Researcher: A lone tryptophan sits on a strand in this otherwise mostly helical, acid-rich site. The target is a RiboL-PSP-HEPN domain-containing protein from Halomonas, and the binder is a 63-residue minibinder.

Target: MKSILIDACVARLEGFRKYTEELDAKFQSDKRAIVESYDLSPDNYGQDEDEYNDIIEFISDDIHEIENTFIDTFRKSTLVSLYSFLERQMHQLCKRVDKKNSLPIAVTDLRGEGVVRSKMYLEKMVSVDFSSGGMNALWSAISDLNKLRNQIVHEEGYVKSTTPPSTIENIVNNTPDLGYGWNNQIKVEMNYIDSTIKTIERFLSNLYNQAL

Starting binder: MSKELSKEQEKQVKFLERQKKKMEERYEELAKHATKGDAATLYYMEHTIYVFEYIINLVYESA

Computed backbone of the complex, before any changes:
């Protein structure tokens, strides 16, 4: 049972990995093609730095569009989809352990929702250990993903600067592969997506091994 | 592993590095006295600096 579930999870996450790698490569190729369409040899533009800088401005505008209309949307949508996949797998696991052990309550009987509610159910009802064997770090990363996803979905990734810094500000500031673009909108690097896929795989594999 | 540039590539990188440095200096000078009305200009300068870096990296990738 659990081996089949782990293999299905790994296969689905490999699908995410291939999809993201192919689209990232396409967008990087598009950016490269913009630059390569111009001959940027200084000799081709004479001694006039203004003419050269006008060409750089055209390139900059086109790259900005790719990065802030296409790449940004792609990366944020991918994170939301990865979160939704994780949430569903955890919810289905709660239903499987309920049935397997004839538990007195369902996950939907607990307060809250999402990955936090499912974590609580597994911890309290079937004694899943979220603190040892590397699970503390994995759960911490998933907790950060949960807050990041909420910010993306409800605030379009915009972060209001506060004193002291908010929880989401601390997550962005302490996560090398997260940053800010225009007007404090969160920016997501590909390494964060790659890391998130690995985190979900390790986390779900551990959950299935403990609960089933 | 070292990347070895051709003479033409070295000339191009040196020119791009000079232009990038000029923009960095303009950015720093504006930032010293910036008001809220300068935010868009500072953002544009940062993006242009990134574009110089991006092009320079493409040259090294071609080496």
């Amino acid at each position: 049972m659990k081996s089949i579930l782990i293999d299905a999870c790994v296969a689905r996450l490999e699908g995410f990995r291939k999809y993201t790698e192919e689209l990232d490569a396409k967008f990087q190729s598009d950016k490269r093609a913009i630059v390569e369409s111009y001959d940027l040899s200084p000799d081709n533009y004479g001694q006039d730095e203004d003419e050269y800088n006008d060409i750089i401005e055209f390139i900059s505008d086109d790259i900005h569009e790719i990065e802030n209309t296409f790449i940004d949307t792609f990366r944020k949508s991918t994170l939301v989809s990865l979160y939704s996949f994780l949430e569903r797998q955890m919810h289905q696991l709660c239903k499987r352990v309920d049935k397997k052990n004839s538990l007195p309550i369902a996950v939907t009987d607990l307060r809250g929702e999402g990955v936090v509610r499912s974590k609580m159910y597994l911890e309290k009802m079937v004694s899943v250990d979220f603190s040892s064997g590397g699970m503390n770090a994995l759960w911490s990363a998933i907790s950060d993903l949960n807050k990041l996803r909420n910010q993306i979905v409800h605030e379009e990734g915009y972060v209001k600067s506060t004193t002291p810094p908010s929880t989401i500000e601390n997550i962005v500031n302490n996560t090398p592969d997260l940053g800010y673009g225009w007007n404090n909108q969160i920016k997501v690097e590909m390494n964060y997506i790659d890391s998130t896929i690995k985190t979900i795989e390790r986390f779900l594999s551990n959950l299935y091994n403990q609960a089933l | 592993m070292s990347k070895e540039l051709s003479k033409e590539q070295e000339k191009q990188v040196k020119f791009l590095e000079r232009q990038k440095k000029k923009m960095e200096e303009r950015y720093e000078e504006l930032a010293k006295h910036a008001t809220k009305g300068d935010a868009a200009t500072l953002y544009y300068m940062e993006h242009t600096i990134y574009v110089f870096e991006y092009i320079i990296n493409l040259v090294y990738e071609s080496a």

How do they meet?

Modeller: The structures and outcomes here all come from computation, with nothing measured at the bench. Binder helix 1 lies against target P42, D43, E49 and Y52. Helix 2 runs from target W182, past H64 and S60, to V35 and R32.

Researcher: The first round is Y43->T, in binder helix 2. The tyrosine hydrogen-bonds to target H64 and rests against both H64 and W182. What happens?

Modeller: It scores below the starting design, and the binder can no longer be placed with confidence. Threonine is probably too short to replace the ring's contacts.

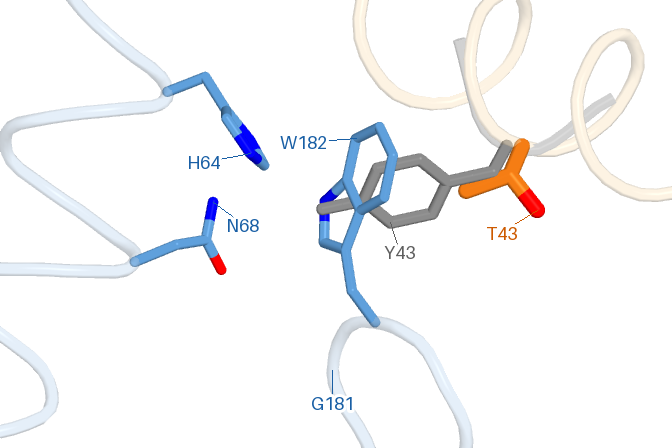
Y43->T is shown with the old side chain gray, the new one orange, and target H64, N68, G181 and W182 blue. Only one of the repeated predictions is pictured each time, with dashes for its possible hydrogen bonds; the text counts only contacts that most of the models share.

Researcher: What about Y43->W, with a larger ring against those same neighbours?

Modeller: That is also expected to hurt, and the pose is uncertain. Aromatic character alone seems insufficient, so tyrosine's shape or hydroxyl may matter.

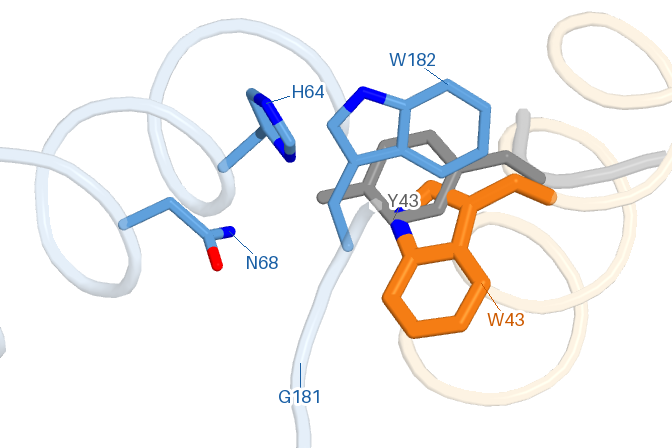
Y43->W is shown with target H64, N68, G181 and W182.

Researcher: And A39->E? This helix 2 alanine only grazes target W182.

Modeller: It scores about level, so the starting design remains the current lead. Binder E39 and A40 now lean on W182, and binder I55 reaches target I59, but binder E61 loses its salt bridge to target R32. These changes may offset each other.

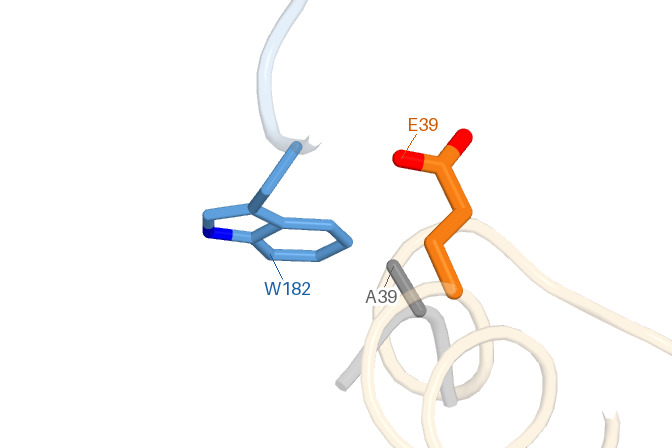
A39->E is shown beside target W182.

Researcher: Binder H47 hydrogen-bonds to target S60 and nestles against S60, I63 and H64. How does H47->L fare?

Modeller: It is predicted to bind much more weakly, and no reliable pose emerges. A purely hydrophobic side chain may be a poor match for this partly polar patch.

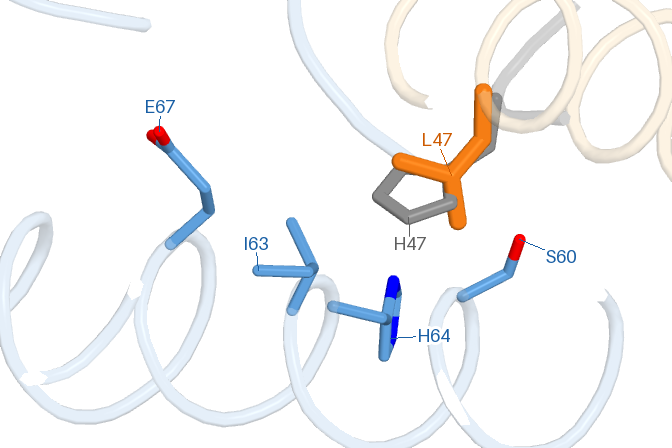
H47->L is shown with target S60, I63, H64 and E67.

Researcher: Next is L58->W, near the end of helix 2, where leucine touches target R32 and V35.

Modeller: This substitution is expected to hurt. Tryptophan keeps V35 but trades R32 for target E36, and binder E61 loses its bridge to R32. Binder Q12 and A40 gain contacts, apparently too little to make up for that.

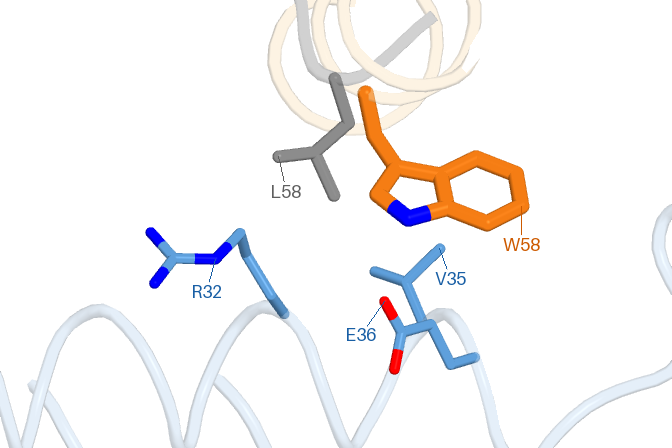
L58->W is shown with target R32, V35 and E36.

Researcher: Binder Y54 lies against target K31 and V35 and hydrogen-bonds to the R32 backbone. What does Y54->V do?

Modeller: It scores far below the current lead, with no dependable placement. Valine presumably cannot cover the same surface, and its side chain offers no hydrogen bond.

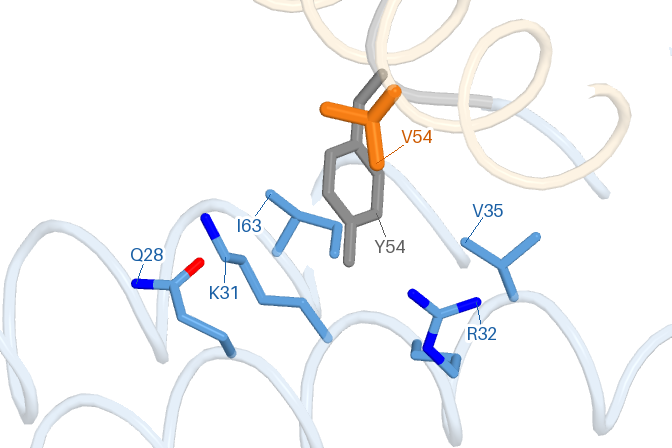
Y54->V is shown with target Q28, K31, R32, V35 and I63.

Researcher: On helix 1, K22->Y replaces a lysine that forms a salt bridge with target E49. The result?

Modeller: Predicted binding is much weaker, and the binder's position becomes unclear. This acidic stretch of the target likely favors a positive charge, which tyrosine lacks.

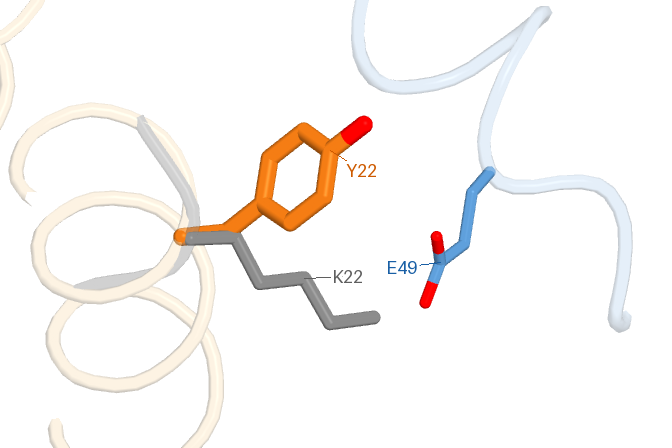
K22->Y is shown near target E49, with the variant laid onto the earlier design's pose.

Researcher: How about F15->W? That helix 1 phenylalanine sits against target P42 and Y52.

Modeller: It scores below the current lead. There is no trustworthy pose to inspect, but the larger ring may not fit between those residues.

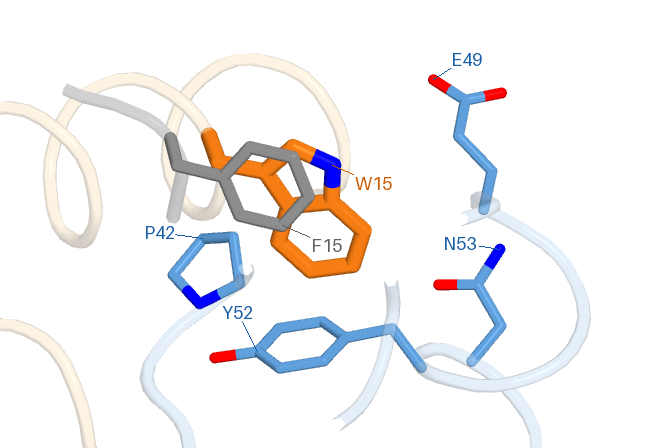
F15->W is shown with target P42, E49, Y52 and N53.

Researcher: Y54->E puts an acid where the binder's tyrosine meets target K31, R32 and V35. What is predicted?

Modeller: It is expected to hurt badly, and the pose is unresolved. Despite the basic neighbours, negative charge does not seem to replace the ring and its hydroxyl, which valine also lacks.

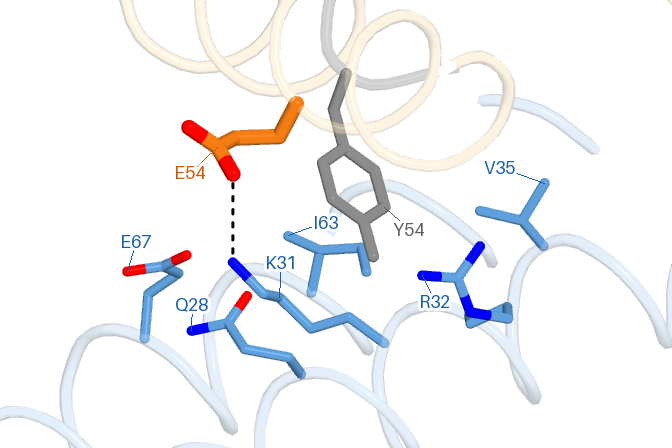
Y54->E is shown with target Q28, K31, R32, V35, I63 and E67.

Researcher: The next round is M23->Q, at a helix 1 methionine with no consistent target contact.

Modeller: It scores above the starting design and becomes the current lead. Glutamine has no consistent contact either. Elsewhere, binder E8 gains a hydrogen bond to target S41, while binder A40 and Y44 settle against target W182 and H64, respectively. The effect may be indirect, as local contacts do not explain it.

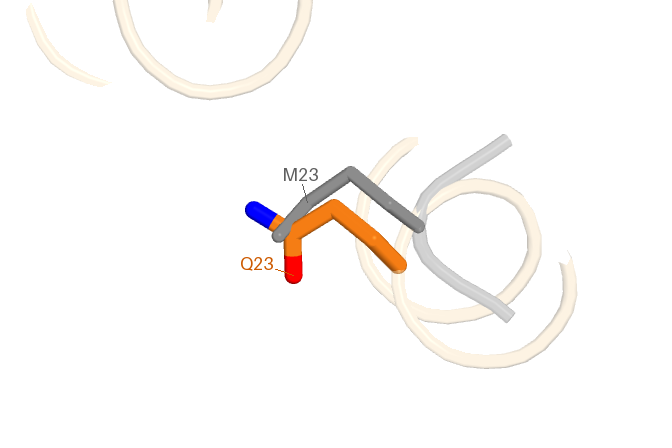
M23->Q is shown with no target residue close enough to draw.

Researcher: With that carried forward, what about Q19->T? This helix 1 glutamine hydrogen-bonds to target E49.

Modeller: The variant is predicted to bind more tightly and takes over as the current lead. Threonine fits against target E49, Y52 and N53. Binder R18 gains a salt bridge to E49, and binder F15 reaches target Q47 and D48, though binder Y54 leaves target I63. The shorter side chain may let helix 1 sit more snugly.

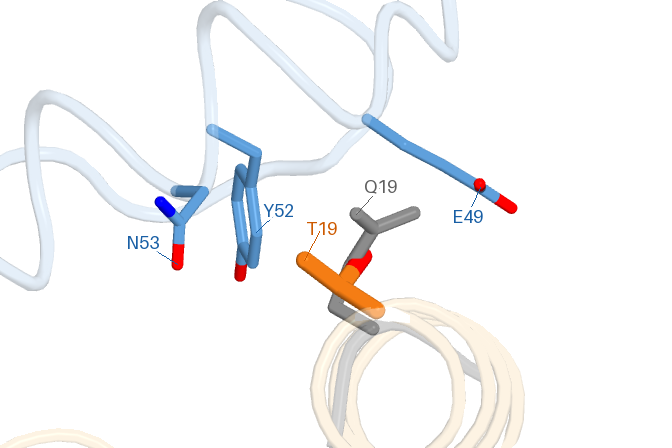
Q19->T is shown with target E49, Y52 and N53.

Researcher: Back at the binder tyrosine touching target H64 and W182, how does Y43->E do?

Modeller: It scores below the current lead. Glutamate only brushes target W182 and N183, and binder Y44 shifts from target H64 to E57. As with threonine and tryptophan, tyrosine's particular fit seems to be missing.

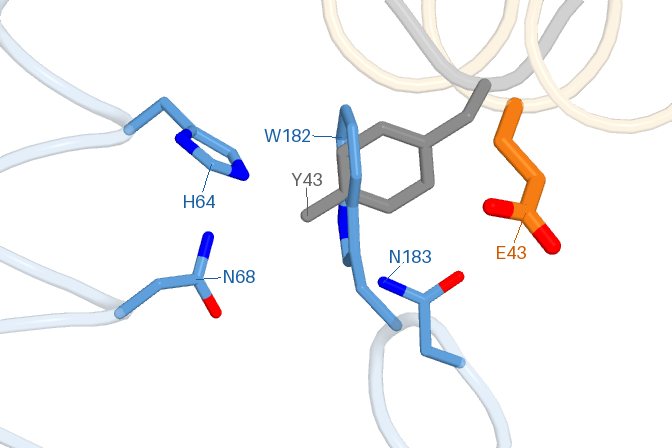
Y43->E is shown with target H64, N68, W182 and N183.

Researcher: And H47->E? The binder's histidine now hydrogen-bonds to target S60 and E67, and still touches I63 and H64.

Modeller: Predicted binding is essentially unchanged, so histidine stays. Glutamate keeps only the H64 contact, while binder Y43 moves from H64 to target G181 and the W182 backbone. That rearrangement may compensate. Given leucine's result in the starting design, polarity may matter more here than histidine's specific bonds.

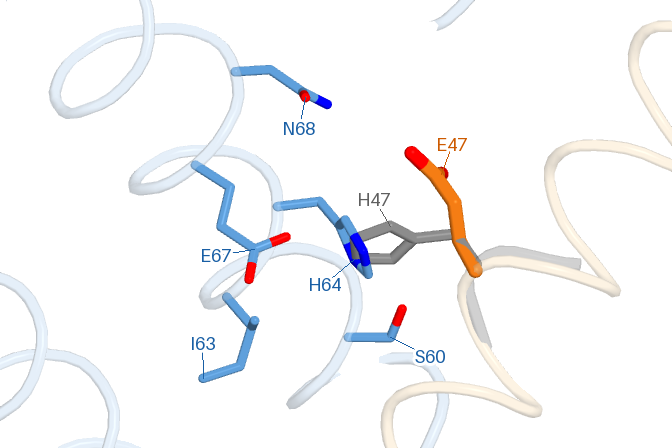
H47->E is shown with target S60, I63, H64, E67 and N68.

Researcher: L58->D places an acid where the binder's leucine meets target R32 and V35. What follows?

Modeller: It is predicted to bind more weakly. Aspartate hardly reaches R32, forms no salt bridge and loses V35. Together with the tryptophan result, this suggests the spot suits a medium-sized hydrophobic side chain.

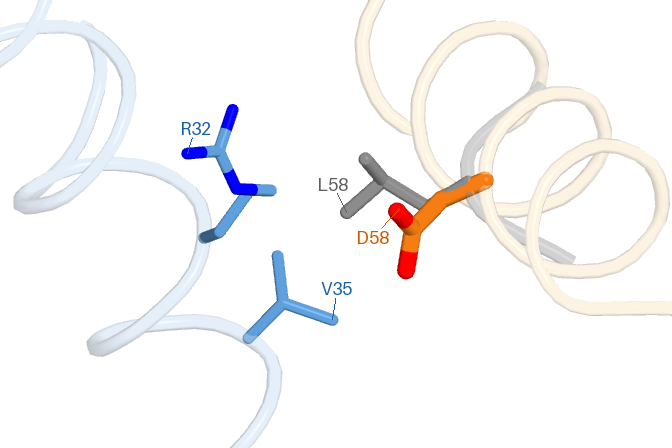
L58->D is shown with target R32 and V35.

Researcher: What of R26->Q, where the helix 1 arginine forms a salt bridge with target D50?

Modeller: That is expected to hurt. Glutamine makes no lasting target contact, probably because it lacks arginine's charge and reach.

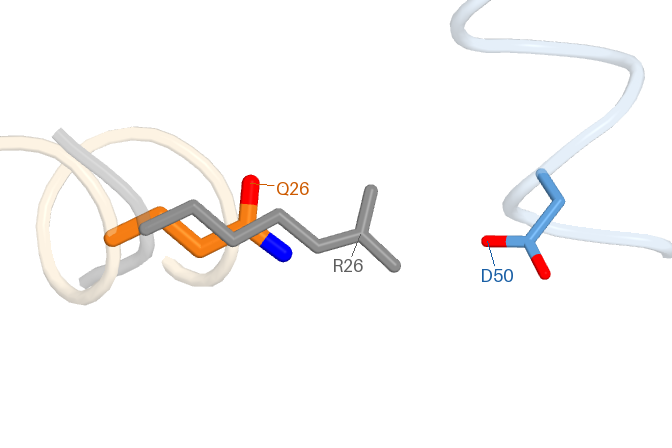
R26->Q is shown with target D50.

Researcher: Binder F52, on helix 2, rests against target N53 and I56. How does F52->Y compare?

Modeller: This substitution is expected to help, and it joins the current lead. The ring stays on I56 while the tyrosine hydrogen-bonds to N53. The added hydroxyl likely satisfies a polar neighbour without giving up the hydrophobic contact.

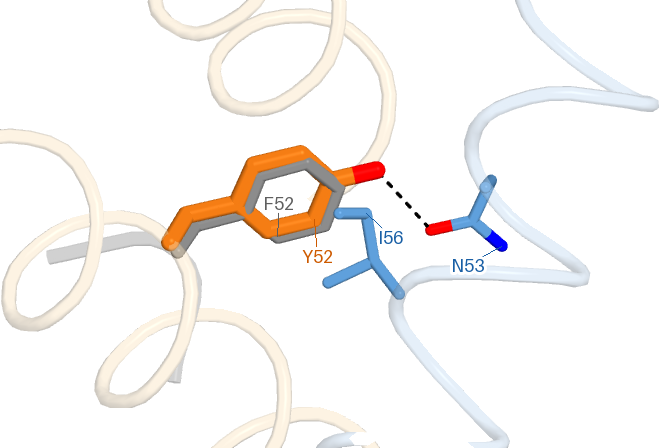
F52->Y is shown with target N53 and I56.

Researcher: And Y44->R? This helix 2 tyrosine leans on target H64.

Modeller: The two score about the same, so tyrosine is retained. Arginine forms salt bridges with target E57 and D61, but leaves H64, and binder Y50 loses its packing against target E67. The new bridges may only repay the lost packing.

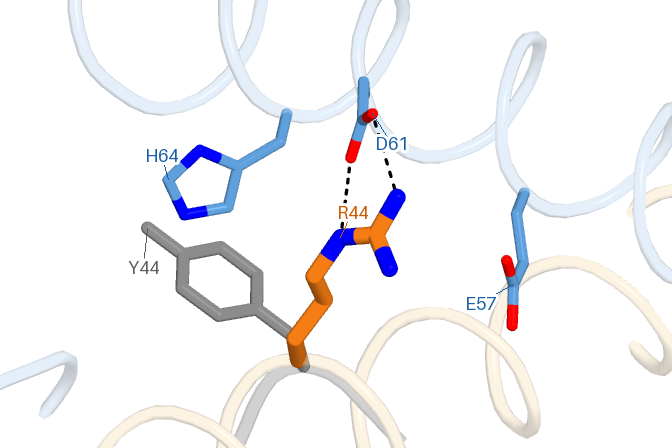
Y44->R is shown with target E57, D61 and H64.

Researcher: Binder I55 sits among target V35, L40, I56 and I59. What does I55->M give?

Modeller: It scores below the current lead. Methionine touches the same residues, and binder T19 loses target N53, so the contacts offer little explanation. Isoleucine's stiffer, branched shape may suit the pocket better.

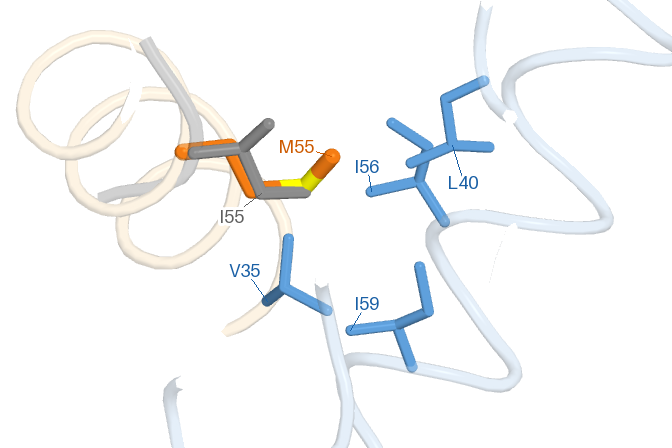
I55->M is shown with target V35, L40, I56 and I59.

Researcher: Which design comes out best overall?

Modeller: The one carrying M23->Q, Q19->T and F52->Y. It scores far above the start and has a confidently predicted interface, in which binder Q23 now touches target N53.

Final binder: MSKELSKEQEKQVKFLERTKKKQEERYEELAKHATKGDAATLYYMEHTIYVYEYIINLVYESA

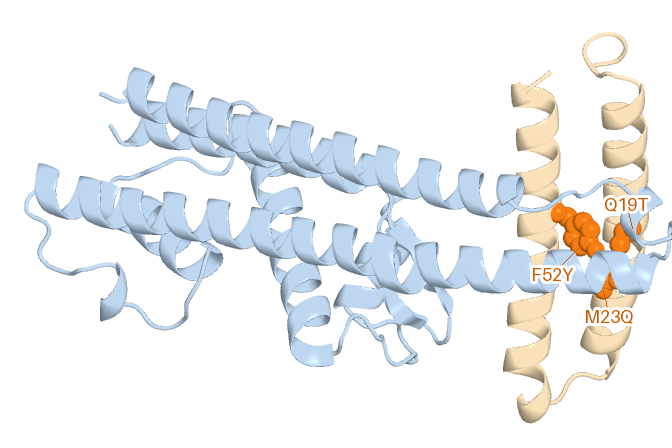
The final complex is shown with the target pale blue, the binder pale orange, and side chains that differ from the start as orange spheres.

Researcher: So what does this target want from a binder?

Modeller: On helix 1, the predictions favor positive charges facing target D43, E49 and D50. Binder K11, R18, K22 and R26 supply them, with direct support from substitutions at 22 and 26. Alongside these, they favor phenylalanine at 15, compact threonine at 19 and glutamine at 23.

On helix 2, they favor tyrosines that combine packing with a hydrogen bond: position 43 at target H64 and W182, position 52 at target N53 and I56, and position 54 at target K31, R32 and V35. Binder I55 and L58 cover the hydrophobic patch around target V35. Binder position 47 accepts histidine or glutamate, and 39 and 44 tolerate the charged residues tried.

The predictions argue against leucine at binder position 47, methionine at 55, and tryptophan at 15, 43 or 58. They also disfavor small side chains at 43 and 54, and acids at 43, 54 or 58, even where a basic target residue is close by.